# A helical minibinder against a Tenacibaculum Knr4/Smi1-like protein

The binder covered a largely acidic surface of its target, a Knr4/Smi1-like domain-containing protein from Tenacibaculum. This surface comprised a helix rich in glutamate and aspartate, neighbouring strands and loops, and scattered aliphatic and aromatic side chains. The binder had 63 residues, arranged as two helices joined by a loop.

Target sequence: MELKYMQQLKDNPNLLVGVTLEGLGEDRILVLESKFNKGKKFPLSFREYLVLGGVKGGTGVVDNDFEELREDCEESLEYTGYKMDRPYFVFDRLDSQYSIFFLDEEKEDPDIYILDAFAKKEENWPLYRDVKYTFSKMINDAIYRRLNNIPL

Starting binder sequence: SLKEEYERLRKQKPYWYRVKKDIRQMPAMLGLTEEEAAEKIAEIDEIVARLKAQMEEVKAKMQ

Predicted complex (target, then binder):
């Protein structure tokens, strides 16, 4: 497979001791695209990630139970009474924070946002905020940190 | 209060999600076989299901 974005991930298949890079099968990716993107392909950089490391990527910045991630995120929005105004995909979480990208940007390498309904409710922060980097930069920075023993 | 009880339950979920992610993504580093990892994940799913059910009960009383 010719890679445009995830070459560094392919080159570093053993970022964690005892863990080898393991990707999702095409059938599983198609199911996710059907559920979350109306059957359209995910942005290219994310699709490359899923093929290479969607089961086990070693980076620590992408989870892989995407249905559960979406359900949990929607639960927080329902409880707080907030709603997302754009189509989005959830790929990770930490506490009340959800890492997302938008599905309406027409970009191969989407911008990353943090969604946190409780930070908005309790601290009056924005519902979601631009973290000022793309999906591929996030992955490459995580690889760099793993290789240099820098906490994420 | 019911709000405080809901928040107490909600704040327990992130811990279990983090543990589940670690077990799923790096079982060998935790000293687990794939079978042991699957068993622990199933236990965590049960714990989270109970927390979610309790949260729904509390939410229903707030109405």

Each trial applied one or more script-chosen edits to the working design, meaning the best binder up to that point. All structures were models, and computation rather than measurement decided whether an edit strengthened binding, weakened it or left it alone.

## The binder loop and adjoining helices

Trial 1 changed alanine 28 to proline in the binder loop, where the alanine had rested against target Gly18. Predicted affinity increased, and the edit was carried forward. Pro28 reached target Val19 as well as Gly18, while binder Pro27 came against target Lys56. The proline ring probably added nonpolar surface and stiffened the loop in a shape that suited the target.

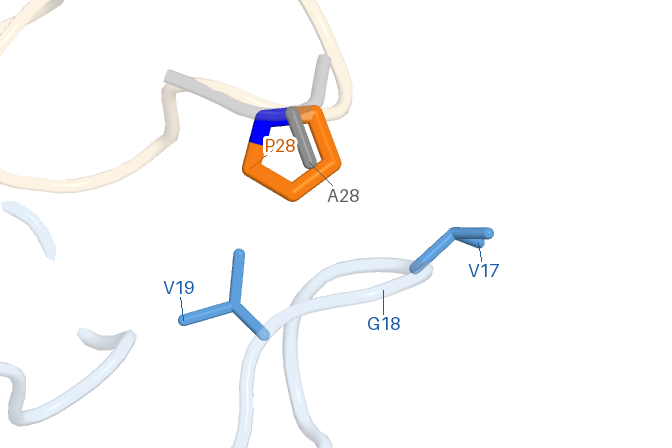
Alanine 28 to proline beside target Val17, Gly18 and Val19, with the old side chain in gray, the new one in orange and target residues in blue. In every panel, a dashed line is a polar contact in that particular model; only those that persist from model to model count as bonds in the text.

Trial 2 combined glutamine 25 to lysine, proline 28 to arginine and glutamate 34 to aspartate. Gln25, at the end of the first helix, had hydrogen-bonded to target Asn64 and the Val62 backbone. Pro28 had touched target Gly18 and Val19, and Glu34, in the second helix, had formed a salt bridge with target Lys56. The variant scored far below the working design. It could not be placed reliably on the target, so no single edit or lost contact could be blamed.

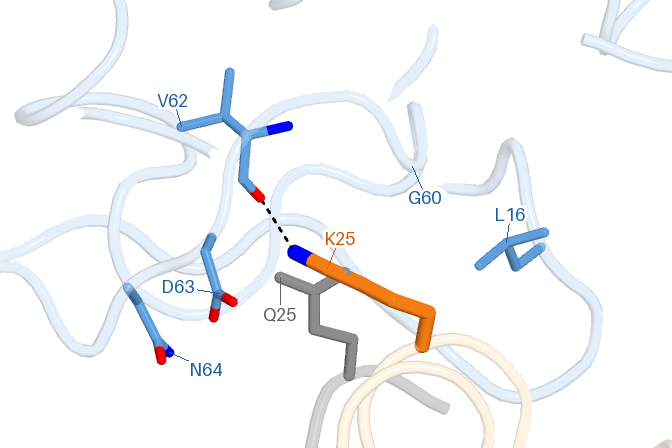
Glutamine 25 to lysine, shown with target Val62, Asp63 and Asn64.

Trial 3 changed arginine 10 to methionine, tyrosine 17 to lysine and glutamine 25 to isoleucine, all in the first helix. Arg10 had touched target Phe118, Tyr17 had lain across target Glu68, Asp72 and Arg93, and Gln25 had bonded to target Val62 and Asn64. Predicted affinity decreased sharply, and no dependable binding geometry emerged. Losing the tyrosine ring or the glutamine amide may have mattered, but the edits were not separated.

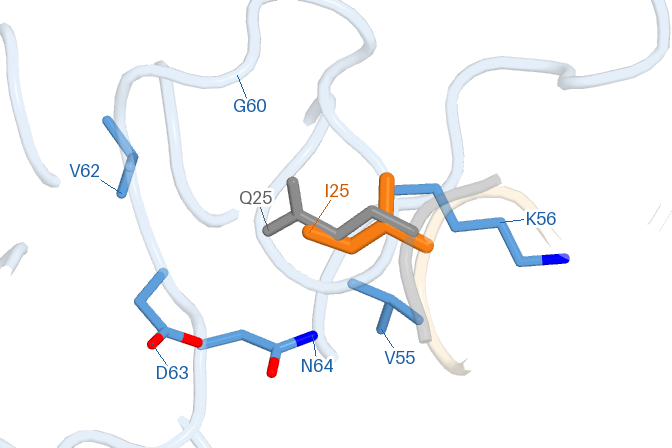
Glutamine 25 to isoleucine, shown with target Gly60, Val62, Asp63 and Asn64.

## Along the first helix

In trial 4, the edit was tyrosine 6 to leucine, at a position in contact with target Tyr79. The variant scored about level with the working design and was not kept. Leu6 still met Tyr79, which binder Arg10 now also touched, and binder Arg24 gained a salt bridge to target Asp65. An aromatic ring appeared unnecessary for this nonpolar contact.

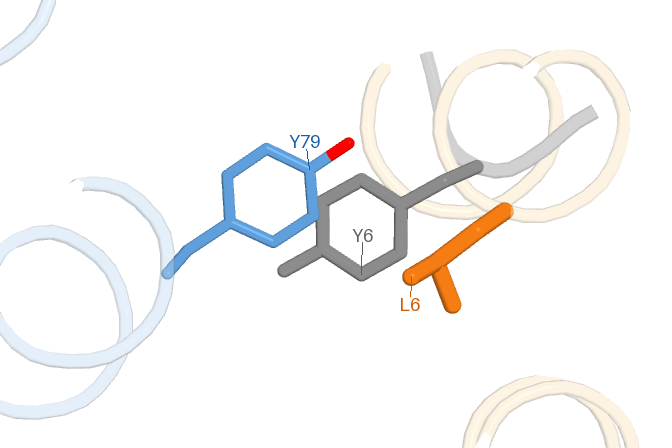
Tyrosine 6 to leucine, shown with target Tyr79.

Trial 5 changed proline 14 to lysine in the middle of the helix, where the proline had touched target Asp95. This variant scored above the working design and replaced it. Lys14 retained that contact, formed a salt bridge with target Asp72 and hydrogen-bonded to target Tyr98, although it also approached the positive charge of target Arg93. A long cationic side chain plausibly suited this mostly acidic site. Removing a proline, which interrupts helical hydrogen bonding, may have helped too.

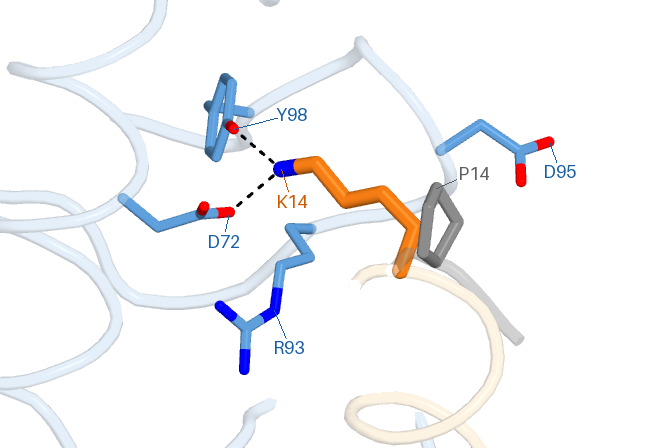
Proline 14 to lysine among target Asp72, Arg93, Asp95 and Tyr98.

Trial 6 changed tyrosine 6 to isoleucine, again at the contact with target Tyr79. A large decrease in predicted affinity followed. Ile6 made no consistent contact with the target, and binder Lys14 lost its contact with target Asp95, although binder Lys20 and Arg24 gained polar interactions. Since leucine had been tolerated, albeit before Lys14 was introduced, shape was a likelier cause than loss of the ring. Isoleucine branches next to the backbone and may have been unable to project toward Tyr79.

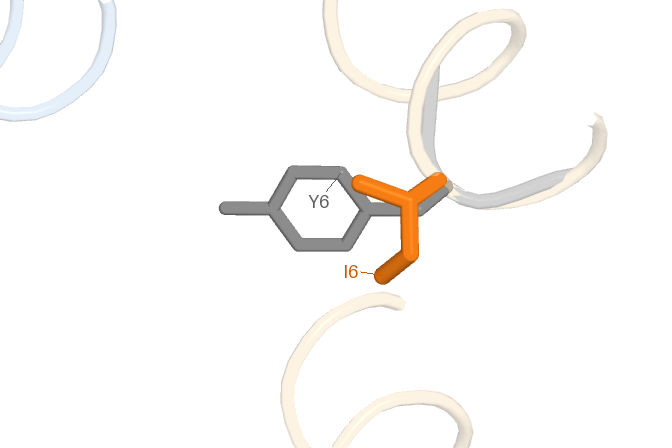
Tyrosine 6 to isoleucine, with the old binder superimposed on the new pose and no target residue near enough to draw.

Trial 7 changed aspartate 22 to alanine at a position with no persistent target partner. Predicted affinity was essentially unchanged, and the aspartate stayed. Ala22 likewise remained clear of the target, which probably explained the neutral result. A new salt bridge between binder Arg18 and target Asp95 brought no evident benefit.

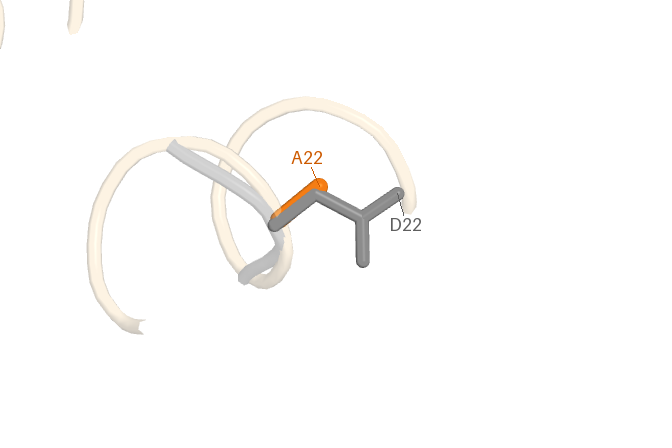
Aspartate 22 to alanine, with no target residue within drawing distance.

Trial 8 changed arginine 10 to tryptophan, opposite target Phe118. The variant scored on a par with the working design and was set aside. Trp10 spread over target Asp95, Ser96 and Phe118, and binder Lys14 gained a hydrogen bond to the Asp95 backbone. The site apparently had room for a large ring, but the broader contact gave no net advantage.

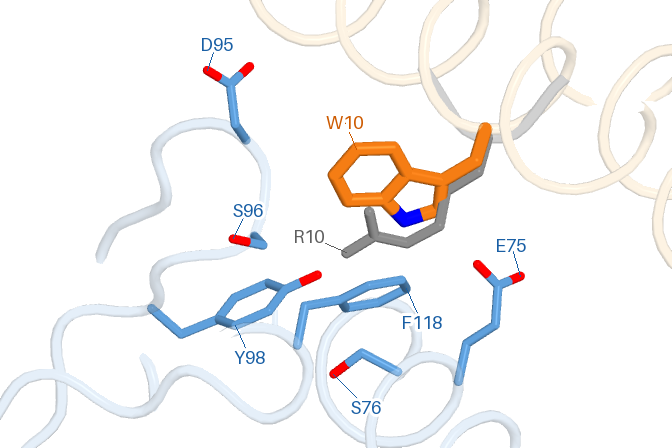
Arginine 10 to tryptophan, shown with target Asp95, Ser96 and Phe118.

## Where the first helix meets the loop

Trial 9 changed proline 28 to glycine, removing the ring that lay against target Gly18 and Val19. Predicted affinity decreased steeply. Gly28 had no lasting contact, binder Pro27 left target Lys56, and binder Gln25 left target Asn64, which bonded to binder Arg24 instead. Glycine is flexible and lacks a side chain, so this result, like proline's advantage over alanine, suggested that the loop benefited from rigidity and nonpolar surface.

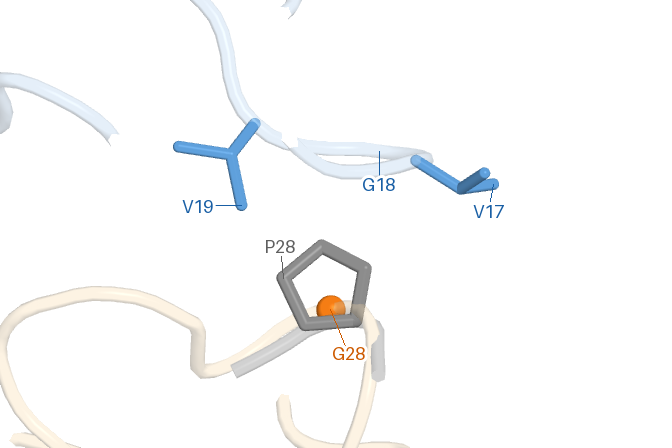
Proline 28 to glycine beside target Val17, Gly18 and Val19.

In trial 10, methionine 26 to glutamate altered a loop residue that touched target Leu16. The variant scored below the working design. Glu26 still reached Leu16 and formed a salt bridge with target Arg146, while the hydrogen bond to target Asn64 again passed from binder Gln25 to Arg24. Drawing a carboxylate out of water beside a leucine may have cost more than the ion pair returned.

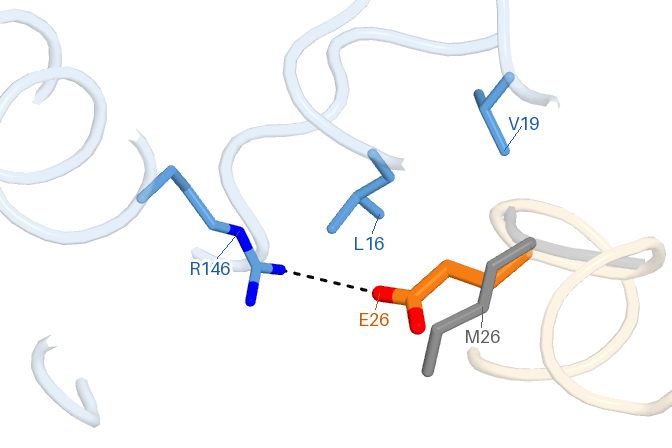
Methionine 26 to glutamate, shown with target Leu16, Val19 and Arg146.

Trial 11 changed lysine 21 to arginine in the first helix. The lysine had hydrogen-bonded to the target Gly60 backbone, lain against target Asp63 and paired with target Asp92. Predicted affinity decreased. Arg21 preserved these interactions and added a salt bridge to Asp63. Elsewhere, binder Gln25 lost target Asn64, binder Met62 lost target Tyr79, and binder Lys3 approached the similarly charged target Lys121. The bulkier guanidinium group may have shifted how the whole binder sat.

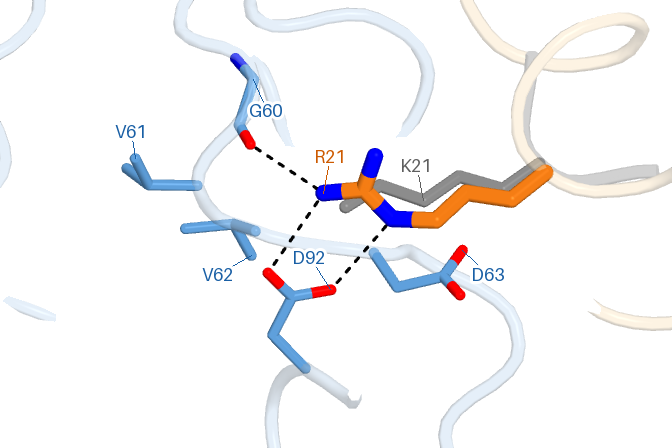
Lysine 21 to arginine among target Gly60, Asp63 and Asp92.

## Across both helices and the loop

Trial 12 combined arginine 10 to tyrosine, arginine 24 to lysine and glutamate 56 to lysine. Arg10 had touched target Phe118, and Arg24 had paired with target Asp63 and leaned on Asn64. Binder Glu56, in the second helix, had no regular target partner. Predicted affinity held about steady, and the edits were not kept. Tyr10 met target Ser96 and Phe118, Lys24 kept the salt bridge and hydrogen-bonded to Asn64, and binder position 56 stayed unengaged. Binder Lys14 and Arg18 gained interactions with target Asp95 while Gln25 lost Asn64, so gains and losses may have cancelled.

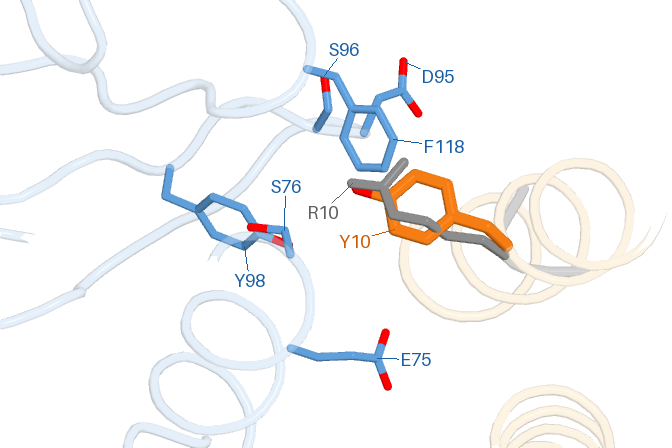
Arginine 10 to tyrosine, shown with target Asp95, Ser96 and Phe118.

Trial 13 repeated arginine 10 to tyrosine and glutamate 56 to lysine, now with lysine 59 to phenylalanine. Arg10 had contacted target Phe118, Glu56 had been free, and Lys59, in the second helix, had formed a salt bridge with target Glu78. Predicted affinity increased, and all three edits entered the working design. Phe59 lay against target Glu78 and Tyr79, Tyr10 again met target Ser96 and Phe118, and binder Lys56 remained free. Binder Lys14 bonded to the target Asp95 backbone, and binder Arg24 made a backbone hydrogen bond with target Lys56. Comparison with trial 12 pointed to aromatic packing by Phe59, but did not isolate it, because the variants also differed at position 24.

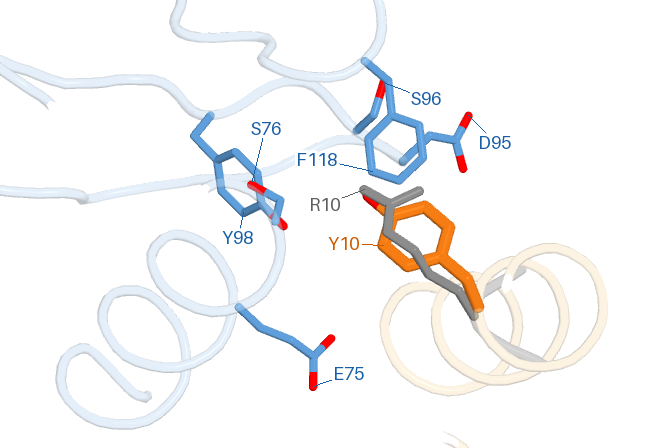
Arginine 10 to tyrosine, shown with target Ser96, Tyr98 and Phe118.

Trial 14 changed tyrosine 10 to glutamine, tyrosine 17 to lysine and arginine 24 to isoleucine. Their target partners had been Ser96 and Phe118 for Tyr10; Glu68, Asp72 and Arg93 for Tyr17; and Lys56 and Asn64 for Arg24. The variant scored far below the working design, and its position on the target was uncertain. Trial 3 had shared both this outcome and the lysine at position 17. That hinted at a need for the ring there, although other edits accompanied it each time.

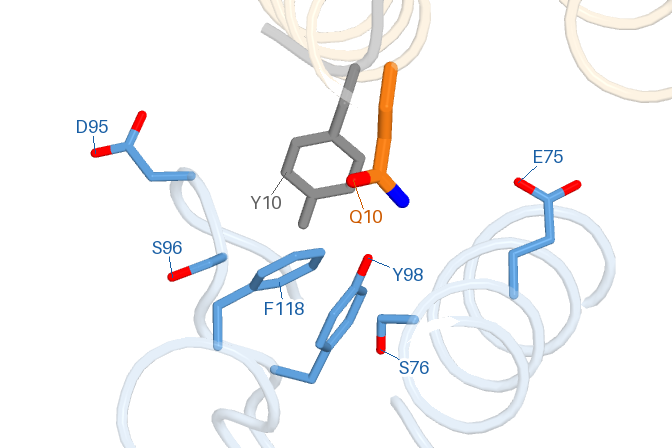
Tyrosine 10 to glutamine, shown with target Ser96, Tyr98 and Phe118.

Trial 15 changed glutamate 7 to serine in the first helix. Glu7 had hydrogen-bonded to target Tyr79 while lying near the negative charge of target Glu122. No appreciable change in predicted affinity resulted, and the glutamate was retained. Ser7 engaged neither residue, so relief of the repulsion may have offset the lost bond.

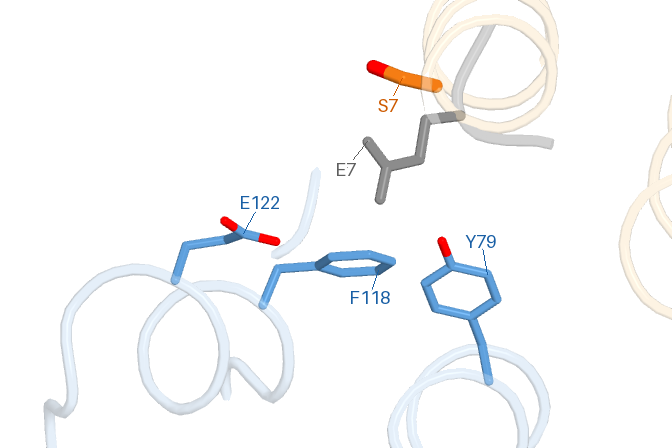
Glutamate 7 to serine, shown with target Tyr79, Phe118 and Glu122.

In trial 16, arginine 24 to tyrosine replaced a residue that touched target Asn64 and made a backbone hydrogen bond with target Lys56. The variant scored about the same as the working design and was not adopted. Tyr24 kept both interactions and also reached target Val55. A positive charge therefore seemed dispensable at this position.

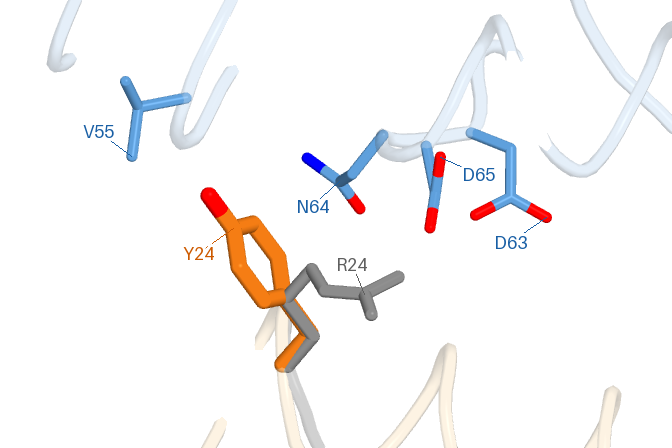
Arginine 24 to tyrosine beside target Val55, Asp63, Asn64 and Asp65.

Trial 17 restored three starting residues through lysine 14 to proline, proline 28 to alanine and phenylalanine 59 to lysine. Lys14 had engaged target Asp72, Asp95 and Tyr98, Pro28 had covered target Gly18 and Val19, and Phe59 had met target Glu78 and Tyr79. Predicted affinity decreased greatly. Of those partners, Pro14 kept only Asp95, Ala28 only Gly18, and Lys59 only Glu78, through a salt bridge. Binder Met62 also left target Tyr79. The result agreed with trials 1, 5 and 13, though each edit's share was unresolved.

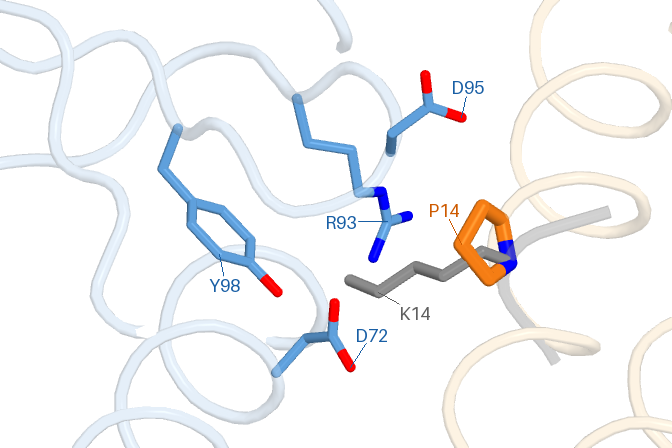
Lysine 14 to proline among target Asp72, Arg93, Asp95 and Tyr98.

Trial 18 combined tyrosine 10 to lysine, lysine 21 to arginine and proline 28 to alanine. On the target, Tyr10 had contacted Ser96 and Phe118, Lys21 had engaged Gly60, Asp63 and Asp92, and Pro28 had touched Gly18 and Val19. This combination scored far below the working design. Lys10 retained only Phe118, Arg21 lost Asp63, and Ala28 no longer held the target. The unedited binder Lys14 also lost its bonds to target Asp72 and the Asp95 backbone. Arg21 and Ala28 had each been the poorer residue in single-edit comparisons, so their effects may have compounded.

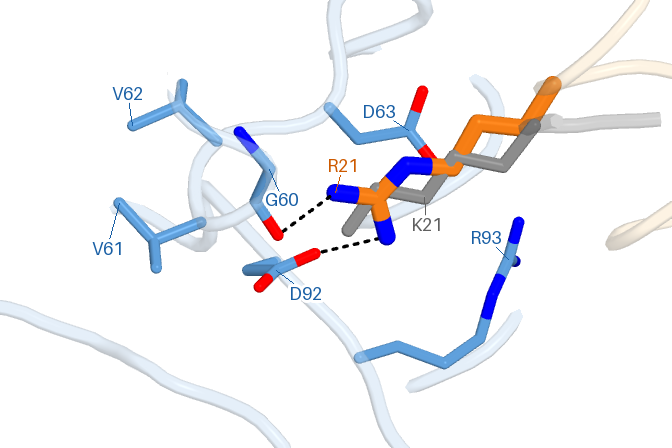
Lysine 21 to arginine, shown with target Gly60, Asp63, Asp92 and Arg93.

Trial 19 changed tyrosine 17 to phenylalanine, arginine 18 to glutamate and methionine 62 to serine. Tyr17 had lain across target Glu68, Asp72 and Arg93, its neighbour Arg18 had no stable partner, and Met62, in the second helix, had touched target Tyr79. Predicted affinity decreased. Phe17 kept the tyrosine's contacts, while Glu18 only grazed target Arg93, Leu94 and Asp95. Ser62 did not reach Tyr79, which also lost its hydrogen bond to binder Glu7. Reduced cover of Tyr79 or added negative charge near an acidic surface could have been responsible, and a role for the missing hydroxyl was not excluded.

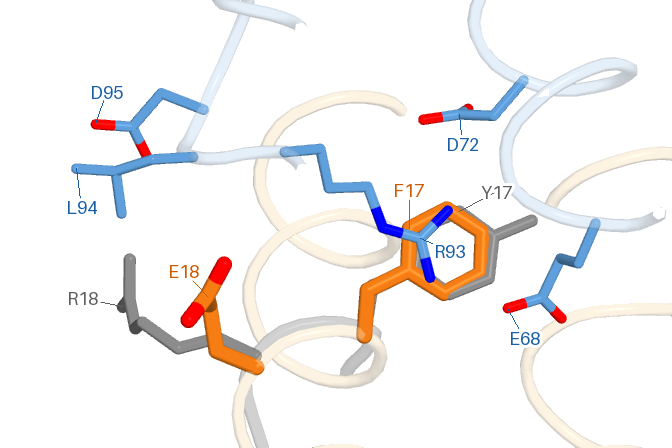
Tyrosine 17 to phenylalanine and arginine 18 to glutamate, shown with target Glu68, Asp72, Arg93, Leu94 and Asp95.

## The whole interface

The best design came from trial 13 and scored far above the starting binder, with a confidently predicted interface. It carried arginine 10 to tyrosine, proline 14 to lysine, alanine 28 to proline, glutamate 56 to lysine and lysine 59 to phenylalanine.

Final binder sequence: SLKEEYERLYKQKKYWYRVKKDIRQMPPMLGLTEEEAAEKIAEIDEIVARLKAQMKEVFAKMQ

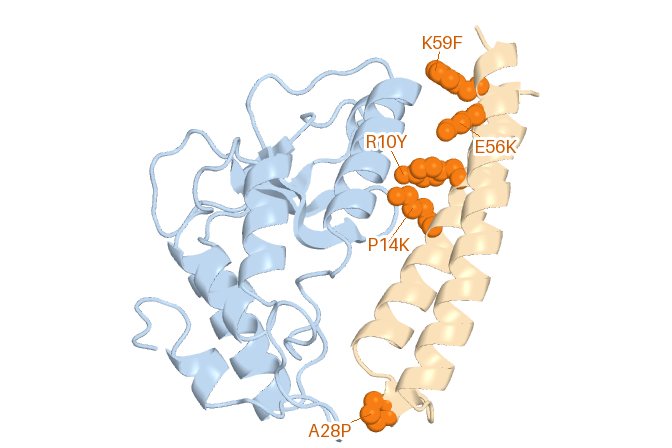
The final complex, with the target in pale blue, the binder in pale orange and side chains that differ from the start as orange spheres.

The predictions favored a first helix that presented lysines to the target's acidic centre, particularly Lys14 toward target Asp72 and Tyr98, and Lys21 toward target Asp92 and the Gly60 backbone. An aromatic ring at binder position 17 and a hydrogen-bonding glutamine at 25 also appeared useful, though both were changed only in combinations. Binder Lys13, Lys20 and Lys52 supplied further salt bridges whose value was untested.

At the ends of the interface, the predictions favored nonpolar contact. The binder loop did best with a rigid proline at 28 against target Gly18 and Val19. Target Tyr79 was best met by tyrosine or leucine at binder position 6, probably helped by Phe59 and Met62. Binder positions 7, 10, 22 and 24 allowed some variation, with position 10 accepting arginine or a large aromatic residue.

The models argued against isoleucine at binder position 6, proline at 14, arginine at 21, glutamate at 26, and glycine or alanine at 28, and less certainly against lysine at 17. Even on this highly charged surface, an extra salt bridge did not ensure higher predicted affinity, and the favored side chains were those whose shape also suited their surroundings.